Target, a carrier domain-containing protein from Streptomyces: MNTPEPAPSDTELRSWLRARVAHYAQLDAAAIDTTATLTTYGLDSVYALILCGDIEDHLGLALEPTVAWDHPTIDALAGHLEETLAQTSPSGESR

Starting binder, a nanobody of 113 residues: DVQLQASGGGSVQAGGSLRLSCVASQNLDYRFYLGWYRQVPGSQRERVALIYKSYIDYAGSVEGRFTISRDNAKNSIYLQMNNLKPEDSAVYYCRAARYDDYWGQGTQVTVSS

Predicted complex (target, then binder):
């Protein structure tokens, strides 16, 4: 494919992350506050690692496995992922 | 429903080696988190090693001495323990997690000086 893959929209990414967190926490997605830490919902370090793997599969990224620890809210994690996706853009500069 | 059967524990002198095995009753694909944990009486269970997809990590106290591995064809998880020390004595538990969380029954490792 000669064109770059489009990045997911900010709303789509946050909605997807809410759904995954809700799934692991056994809650409705509407109950998930994107500003709360993941541990608020009872997700331990194992499920943070599993979430990282789900994100890699969903976005086609290679991520540090600690990414959900380093960015422990959906908003922080989404922001980091958006930045990572932008860095894989064809317009990136060598440094 | 996944059942995990841990084995391979025993008594060994300091500096010796043991290989722990954990056999699952069903296939564990690459999306399963796999870990080995240990516990001495009166203490919290601590993670010793993990493997998830291509990521592997170890507790600092065992790094360089222990190796976690998996054999998907045999539905098995292994912990190779080399250069064992008396402080490695514990009950060792395997863990497999994805949507649900599964634990083996434990296998005793005793290291004598």
């Amino acid at each position: 494919m000669n064109t770059p893959e489009p990045a997911p929209s900010d709303t789509e990414l946050r909605s997807w992350l809410r759904a995954r967190v809700a799934h692991y926490a056994q809650l409705d997605a509407a109950a998930i506050d994107t500003t709360a830490t993941l541990t608020t919902y009872g997700l331990d370090s194992v499920y943070a690692l599993i979430l990282c793997g789900d994100i890699e599969d969903h976005l086609g990224l290679a991520l540090e496995p600690t990414v959900a620890w380093d960015h422990p809210t959906i908003d922080a994690l989404a922001g980091h992922l958006e930045e990572t996706l932008a860095q894989t853009s064809p317009s990136g500069e060598s440094r | 429903d996944v059942q995990l059967q841990a084995s391979g524990g025993g008594s060994v002198q300091a500096g010796g080696s043991l290989r722990l095995s954990c056999v699952a009753s069903q296939n564990l694909d690459y999306r399963f988190y796999l870990g080995w944990y240990r516990q001495v009486p009166g203490s919290q269970r601590e993670r010793v090693a993990l493997i998830y997809k291509s990521y592997i990590d170890y507790a600092g106290s065992v790094e360089g001495r222990f190796t976690i591995s998996r054999d998907n064809a045999k539905n098995s998880i292994y912990l190779q323990m080399n250069n064992l020390k008396p402080e490695d004595s514990a009950v060792y538990y395997c863990r497999a997690a994805r949507y649900d969380d599964y634990w083996g029954q434990g296998t005793q490792v005793t290291v004598s000086s």

The site is mostly helical. The target's Val46, Tyr47, Leu49, Ile50 and Gly53 form a largely nonpolar patch, bordered by acidic Asp44, Asp54 and Asp57, by Pro65 in a loop, and by a helical stretch carrying Arg20, His23 and Tyr24. The nanobody meets it with its three binding loops, CDR1, CDR2 and CDR3. Numbering runs sequentially along each chain and follows no antibody scheme.

Every structure and outcome here is a computed estimate, not a measurement. Each mutant is made from, and compared with, the best binder so far, called the parent sequence.

## Mutant 1: position 50

Q: Could phenylalanine in place of the binder's Leu50 weaken the interaction with the target?

A: Unlikely; predicted binding stays similar, and the parent sequence is kept. Either side chain at this CDR2 position rests against the target's Leu49. Nearby, the binder's Tyr52 gains hydrogen bonds to the target's backbone, while its Tyr55 loses contact with target Leu49.

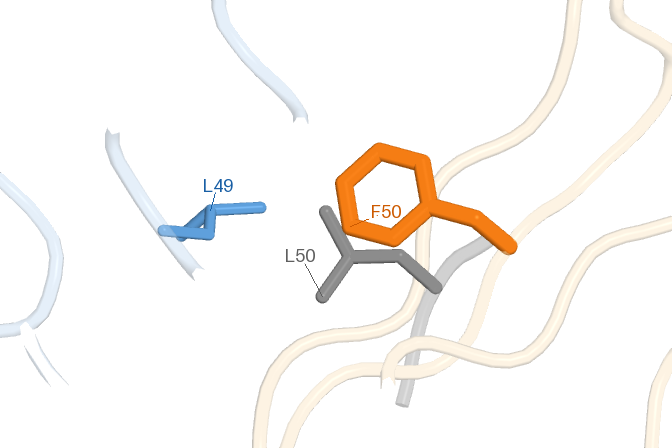
Phenylalanine in place of Leu50, beside the target's Leu49, with the old side chain gray, the new one orange and the target residue blue. The close-ups each come from a single predicted structure, whose polar contacts are dashed; the description keeps to bonds found in a majority of the models.

## Mutant 2: position 52

Q: Is binding lower or higher with aspartate in place of the binder's Tyr52?

A: Far lower, by prediction. This CDR2 tyrosine covers the target's Leu49, Ile50 and Gly53, and the mutant cannot be placed reliably on the target. A short, charged side chain is probably a poor substitute for a ring on this nonpolar surface.

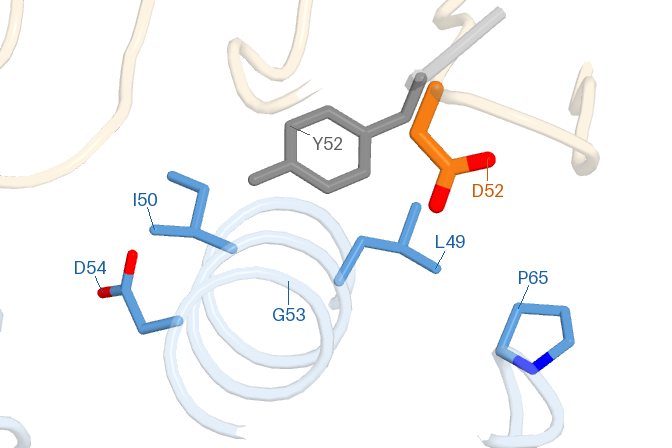
Aspartate in place of Tyr52, with the target's Leu49, Ile50 and Gly53.

## Mutant 3: position 101

Q: If methionine in place of the binder's Asp101 were the only difference from the parent sequence, would binding remain the same?

A: No, it is predicted to decrease. Asp101, in CDR3, only grazes the target's Tyr47, yet the mutant's placement becomes uncertain. The contacts do not explain the loss.

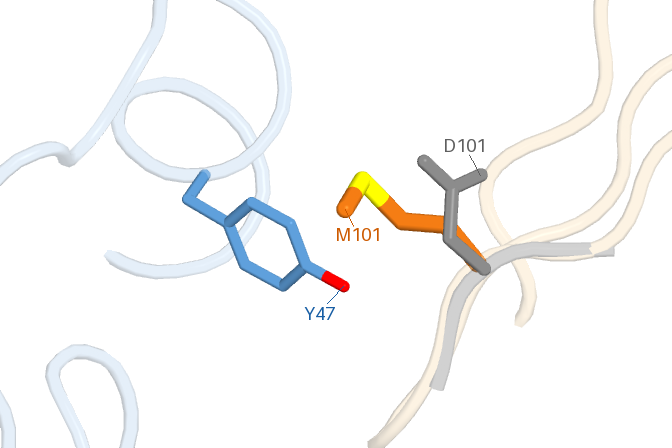
Methionine in place of Asp101, overlaid on the parent sequence's pose, with the target's Tyr47.

## Mutant 4: position 98

Q: Does leucine in place of the binder's Arg98 undermine what the parent sequence already does well?

A: Yes, predicted binding falls. Arg98, in CDR3, hydrogen-bonds through its backbone to the target's Tyr47, and no dependable arrangement emerges with leucine. Since leucine has the same backbone, that bond alone cannot account for the result.

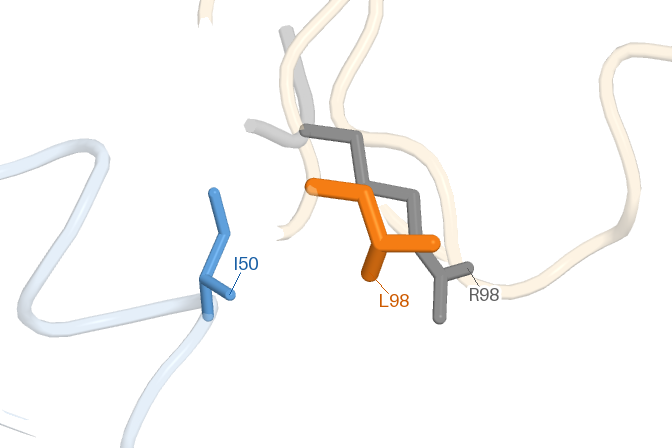
Leucine in place of Arg98, with the target's Ile50.

## Mutant 5: positions 52, 55 and 99

Q: With leucine in place of Tyr52, isoleucine in place of Tyr55 and histidine in place of Tyr99, is the nanobody a stronger binder or a weaker one?

A: A much weaker one, as modelled. In the parent sequence, the two CDR2 tyrosines together cover the target's Leu49, Ile50, Gly53 and Pro65. Tyr99, in CDR3, hydrogen-bonds to target Arg20 and lies against target His23 and Tyr24. The mutant has no clear binding position, perhaps because smaller side chains fill the interface less well, but no single edit can be blamed.

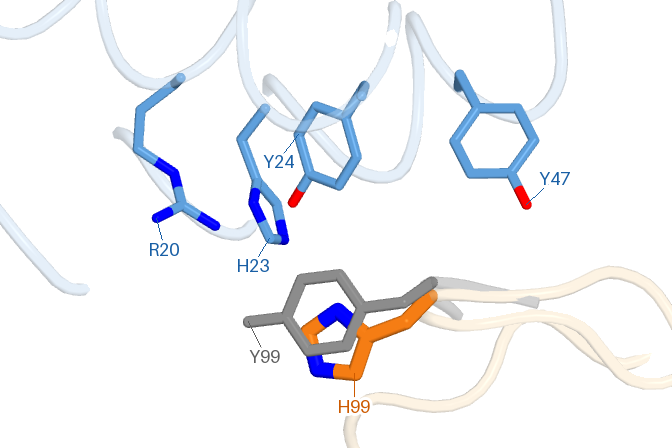
Histidine in place of Tyr99, overlaid on the parent sequence's pose, with the target's Arg20, His23 and Tyr24.

## Mutant 6: position 53

Q: Could arginine in place of the binder's Lys53 weaken the interaction?

A: Unlikely; it is predicted to strengthen it. Like lysine, arginine at this CDR2 position forms a salt bridge with the target's Asp57 and a hydrogen bond to the backbone of target Gly53. It also lies against that glycine, whose lack of a side chain plausibly leaves room for arginine's broad, flat end. This mutant becomes the parent sequence.

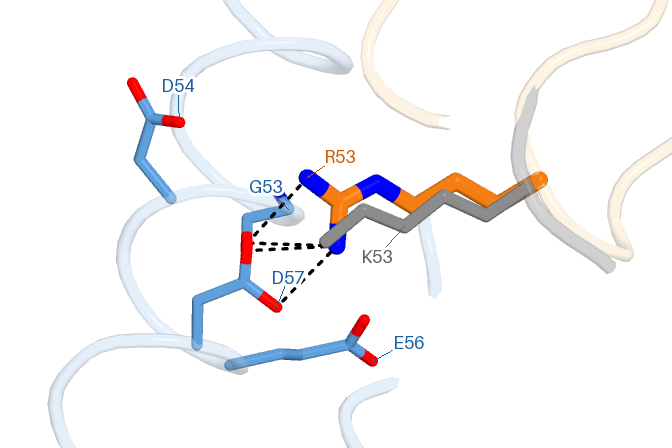
Arginine in place of Lys53, with the target's Gly53 and Asp57.

## Mutant 7: positions 30, 31 and 95

Q: Is binding lower or higher when the binder has lysine in place of Tyr30, alanine in place of Arg31 and glycine in place of Arg95?

A: Much lower, in the prediction. In the current parent sequence, Tyr30 of CDR1 hydrogen-bonds to the target's Asp57, which Arg31 only brushes, while Arg95 of CDR3 leans on target Val46. The mutant cannot be docked with confidence. Losing contacts in both loops may be responsible, though the edits' effects cannot be separated.

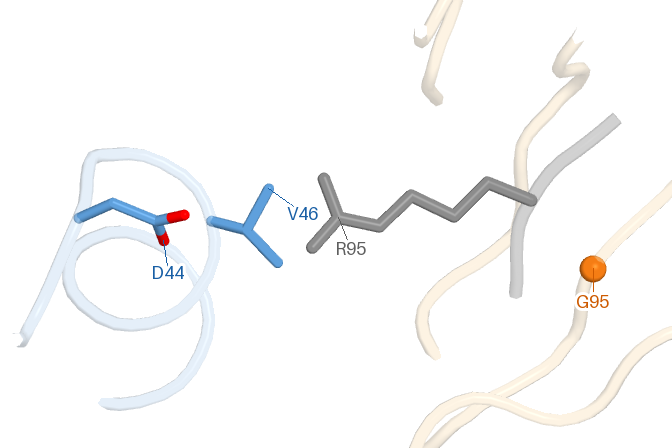
Glycine in place of Arg95, with the target's Asp44 and Val46.

## Mutant 8: position 33

Q: If arginine in place of the binder's Tyr33 were the only edit, would binding remain the same?

A: No, it is expected to drop sharply. This CDR1 tyrosine sits on the target's Val46, Leu49 and Ile50, and with arginine the complex is poorly defined. Burying a charge among these nonpolar side chains is probably costly.

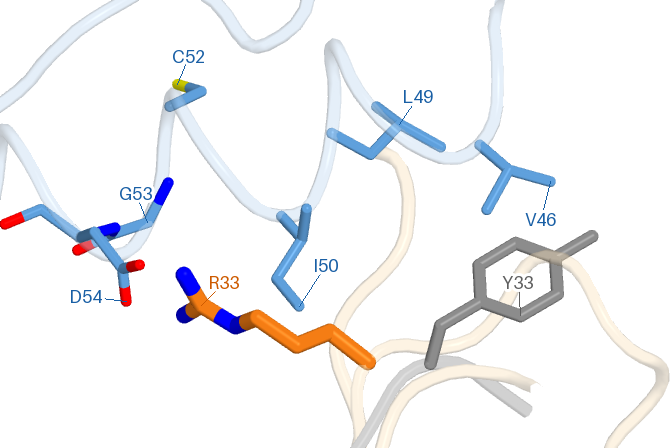
Arginine in place of Tyr33, with the target's Val46, Leu49 and Ile50.

## Mutant 9: position 101

Q: Does tryptophan in place of the binder's Asp101 undermine the parent sequence's hold on the target?

A: Yes, severely, by prediction. The aspartate hardly meets the target's Tyr47, yet replacing it again leaves no reliable complex. Methionine and tryptophan are both larger and uncharged, so aspartate may help CDR3 keep its shape, though the contacts do not show this.

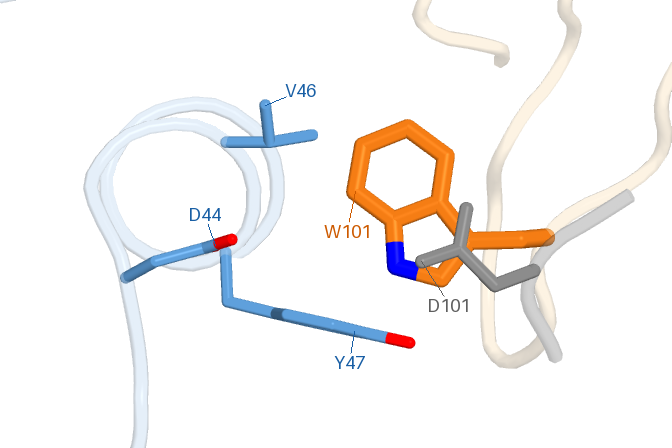
Tryptophan in place of Asp101, with the target's Asp44, Val46 and Tyr47.

## Mutant 10: positions 33, 97 and 98

Q: Which better describes a nanobody with serine in place of Tyr33, proline in place of Ala97 and lysine in place of Arg98: a stronger binder or a weaker one?

A: A far weaker one, as computed. The edits remove the ring covering the target's Val46, Leu49 and Ile50 and alter two CDR3 residues that skim target Tyr47 and Ile50. The mutant's position is uncertain. Lost packing could contribute, as could proline's restriction of the backbone.

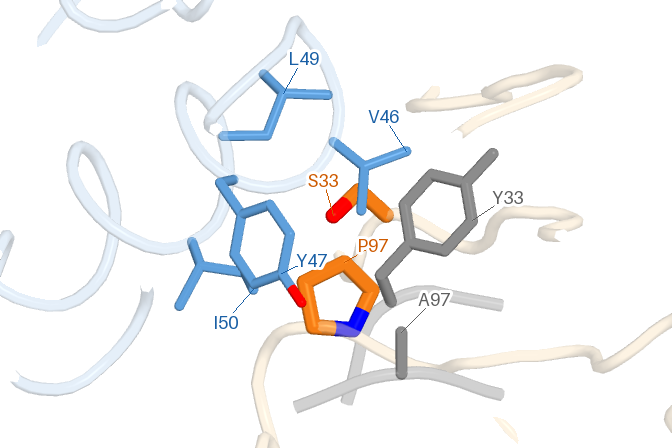
Serine in place of Tyr33 and proline in place of Ala97, with the target's Val46, Tyr47, Leu49 and Ile50.

## Mutant 11: positions 32, 52 and 99

Q: Could tyrosine in place of Phe32, phenylalanine in place of Tyr52 and glutamate in place of Tyr99 weaken the binder's interaction with the target?

A: Unlikely; together they are predicted to strengthen it. Binder position 32, in CDR1, has no consistent target contact before or after. Phe52 keeps the packing on the target's Leu49, Ile50 and Gly53 but gives up a hydrogen bond to the Ile50 backbone. Where Tyr99 lies against target His23 and Tyr24, Glu99 touches and hydrogen-bonds to His23 and forms a salt bridge with target Arg20. That charge pairing is a plausible contributor, although it is not tested alone. All three edits carry forward.

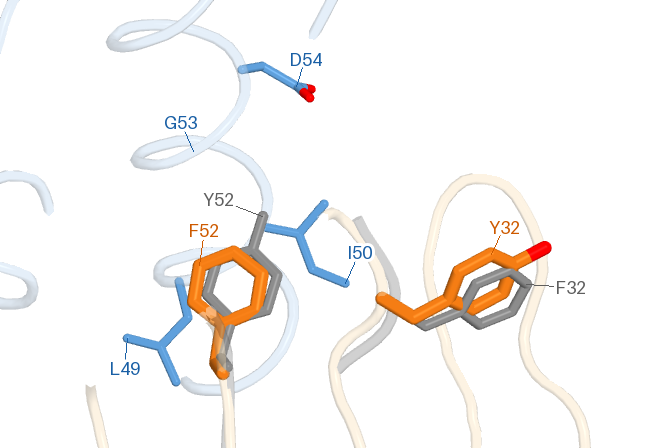
Phenylalanine in place of Tyr52 and tyrosine in place of Phe32, with the target's Leu49, Ile50 and Gly53.

## Mutant 12: position 99

Q: Is binding lower or higher with histidine in place of the binder's Glu99?

A: Lower, as modelled. The salt bridge to the target's Arg20 and the hydrogen bond to its His23 give way to glancing contacts with those residues and target Tyr24. This suggests that a negative charge suits this edge of the site.

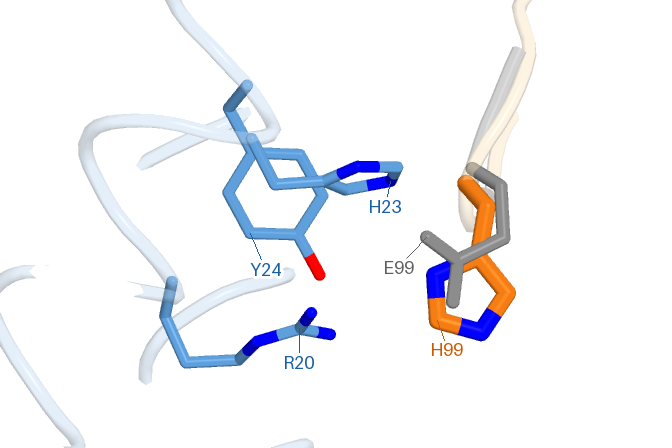
Histidine in place of Glu99, with the target's Arg20, His23 and Tyr24.

## Mutant 13: position 98

Q: If tyrosine in place of the binder's Arg98 were the only difference, would binding remain the same?

A: No, it is predicted to increase. In this parent sequence, Arg98 only skims the target's Tyr24, Tyr47 and Ile50. Tyr98 settles against Ile50, hydrogen-bonds to target Asp54 and makes a backbone hydrogen bond to Tyr47. A ring with a polar tip seems to suit this border between nonpolar and acidic surface, and the leucine tried earlier offers neither feature. Tyr98 joins the parent sequence.

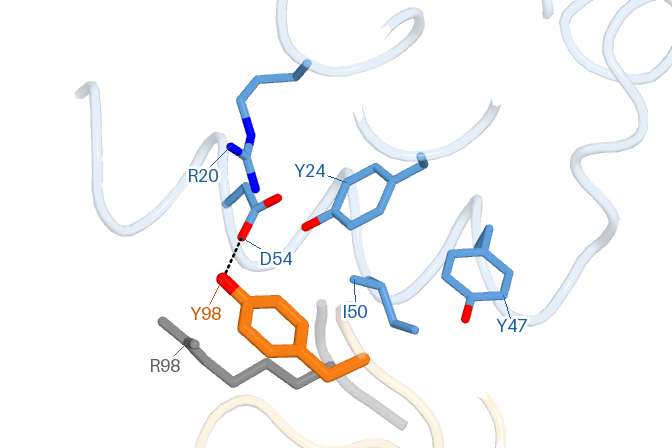
Tyrosine in place of Arg98, with the target's Tyr47, Ile50 and Asp54.

## Mutant 14: position 33

Q: Does serine in place of the binder's Tyr33 undermine what the parent sequence does well?

A: Yes, modelled binding weakens. Serine reaches the target's Ile50 but loses Val46 and Leu49, and the binder's Tyr98 loses its hydrogen bond to target Asp54. New contacts form between the binder's Arg47, Arg95 and Ala97 and the target's Ser45, Asp44 and Tyr47, respectively, but apparently do not make up for the missing ring.

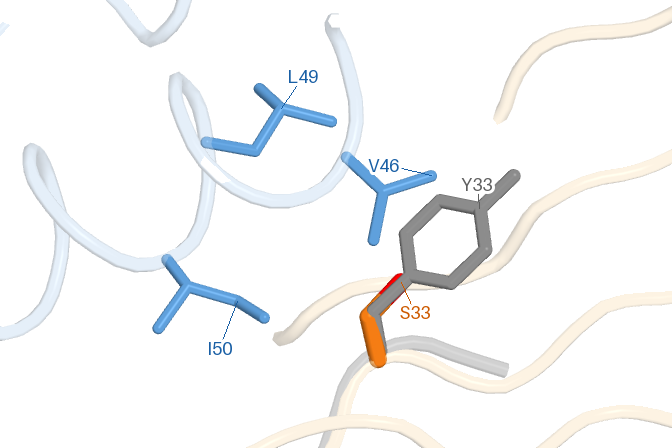
Serine in place of Tyr33, with the target's Val46, Leu49 and Ile50.

## Mutant 15: position 55

Q: With phenylalanine in place of Tyr55, is the nanobody a stronger binder or a weaker one?

A: Neither; it is predicted to bind about equally, and the edit is not kept. Both rings lie against the target's Leu49 and Pro65, so the hydroxyl appears dispensable.

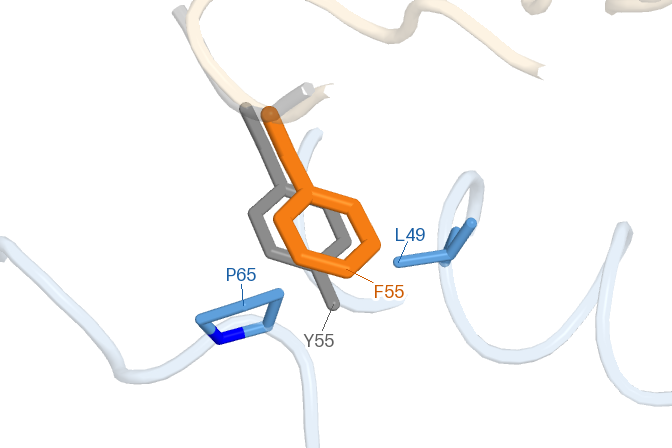
Phenylalanine in place of Tyr55, with the target's Leu49 and Pro65.

## Mutant 16: positions 33, 97 and 99

Q: Could valine in place of Tyr33, leucine in place of Ala97 and tyrosine in place of Glu99 weaken the binder's interaction with the target?

A: Yes, it is expected to weaken greatly. Val33 meets the same target residues as the tyrosine it replaces, and Leu97 makes fuller contact with target Val46, Tyr47 and Ile50. Tyr99 rests on target His23 and Tyr24 but trades the Arg20 salt bridge for a hydrogen bond. Although the binder's Arg47 gains a hydrogen bond to target Ser45, its Phe52 and Arg95 lose packing on target Ile50 and Val46, respectively, and its Tyr98 loses the backbone bond to target Tyr47. The combined edits may disturb their neighbours' fit.

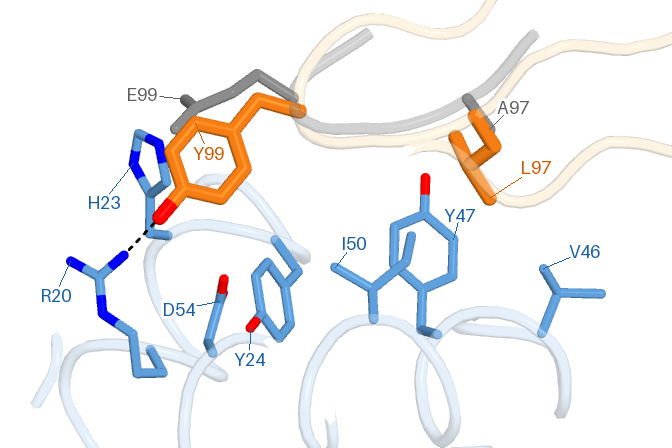
Tyrosine in place of Glu99 and leucine in place of Ala97, with the target's Arg20, His23, Val46, Tyr47 and Ile50.

## Mutant 17: position 50

Q: Is binding lower or higher with tyrosine in place of the binder's Leu50?

A: Neither; the prediction is essentially the same, and the parent sequence stays. Tyrosine keeps the contact with the target's Leu49, while the binder's Tyr55 leaves that residue and hydrogen-bonds to the backbone of target Leu63. As with phenylalanine, extra bulk here seems only to exchange contacts.

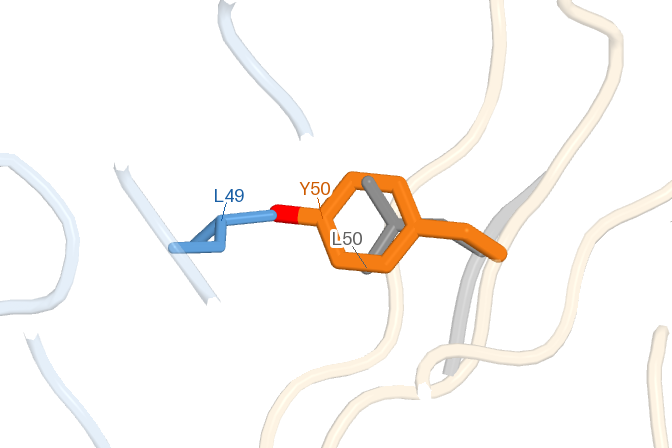
Tyrosine in place of Leu50, with the target's Leu49.

## Mutant 18: positions 52, 55 and 99

Q: If the binder differed only by threonine in place of both Phe52 and Tyr55 and tryptophan in place of Glu99, would binding remain the same?

A: No, it is predicted to fall steeply. The edits remove the rings covering the target's Leu49, Ile50, Gly53 and Pro65, along with the charge that pairs with target Arg20. No trustworthy placement remains, and any of these losses could contribute.

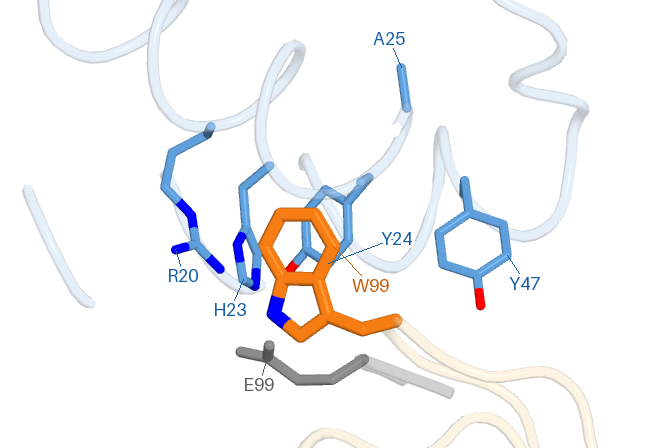
Tryptophan in place of Glu99, overlaid on the parent sequence's pose, with the target's Arg20, His23 and Tyr24.

## What this target wants from a binder

The best design is mutant 13, which carries Tyr32, Phe52, Arg53, Tyr98 and Glu99. It is predicted to bind far better than the starting nanobody, and its interface is modelled with confidence.

Final sequence: DVQLQASGGGSVQAGGSLRLSCVASQNLDYRYYLGWYRQVPGSQRERVALIFRSYIDYAGSVEGRFTISRDNAKNSIYLQMNNLKPEDSAVYYCRAAYEDDYWGQGTQVTVSS

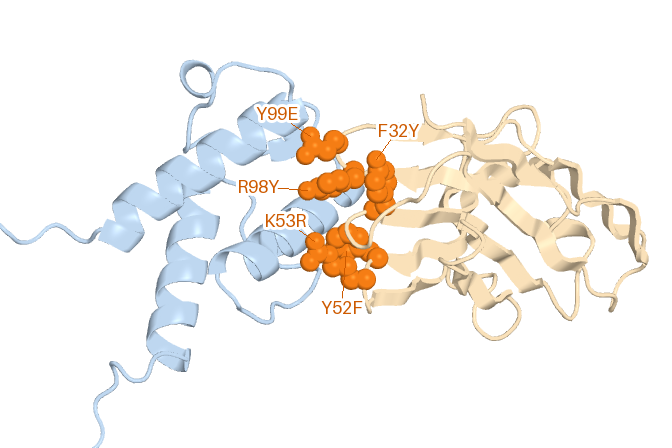
The final complex, with the target pale blue, the binder pale orange and the side chains that differ from the start as orange spheres.

The predictions favor aromatic rings over the target's nonpolar patch: tyrosine at binder position 33, against target Val46, Leu49 and Ile50, and phenylalanine or tyrosine at positions 52 and 55, extending the cover to target Gly53 and Pro65. Binder position 50 accepts leucine, phenylalanine or tyrosine, and binder Arg95 adds packing on target Val46.

Around that patch, they favor matched polar partners. The binder's Arg53 and Tyr30 meet target Asp57, its Tyr98 spans target Ile50 and Asp54, and its Glu99 pairs with target Arg20 and His23. Binder Tyr32 has no demonstrated role of its own.

They disfavor small or charged side chains at binder positions 33 and 52, leucine at 98, loss of the negative charge at 99, and bulky nonpolar replacements for the binder's Asp101, even though that residue scarcely reaches the target.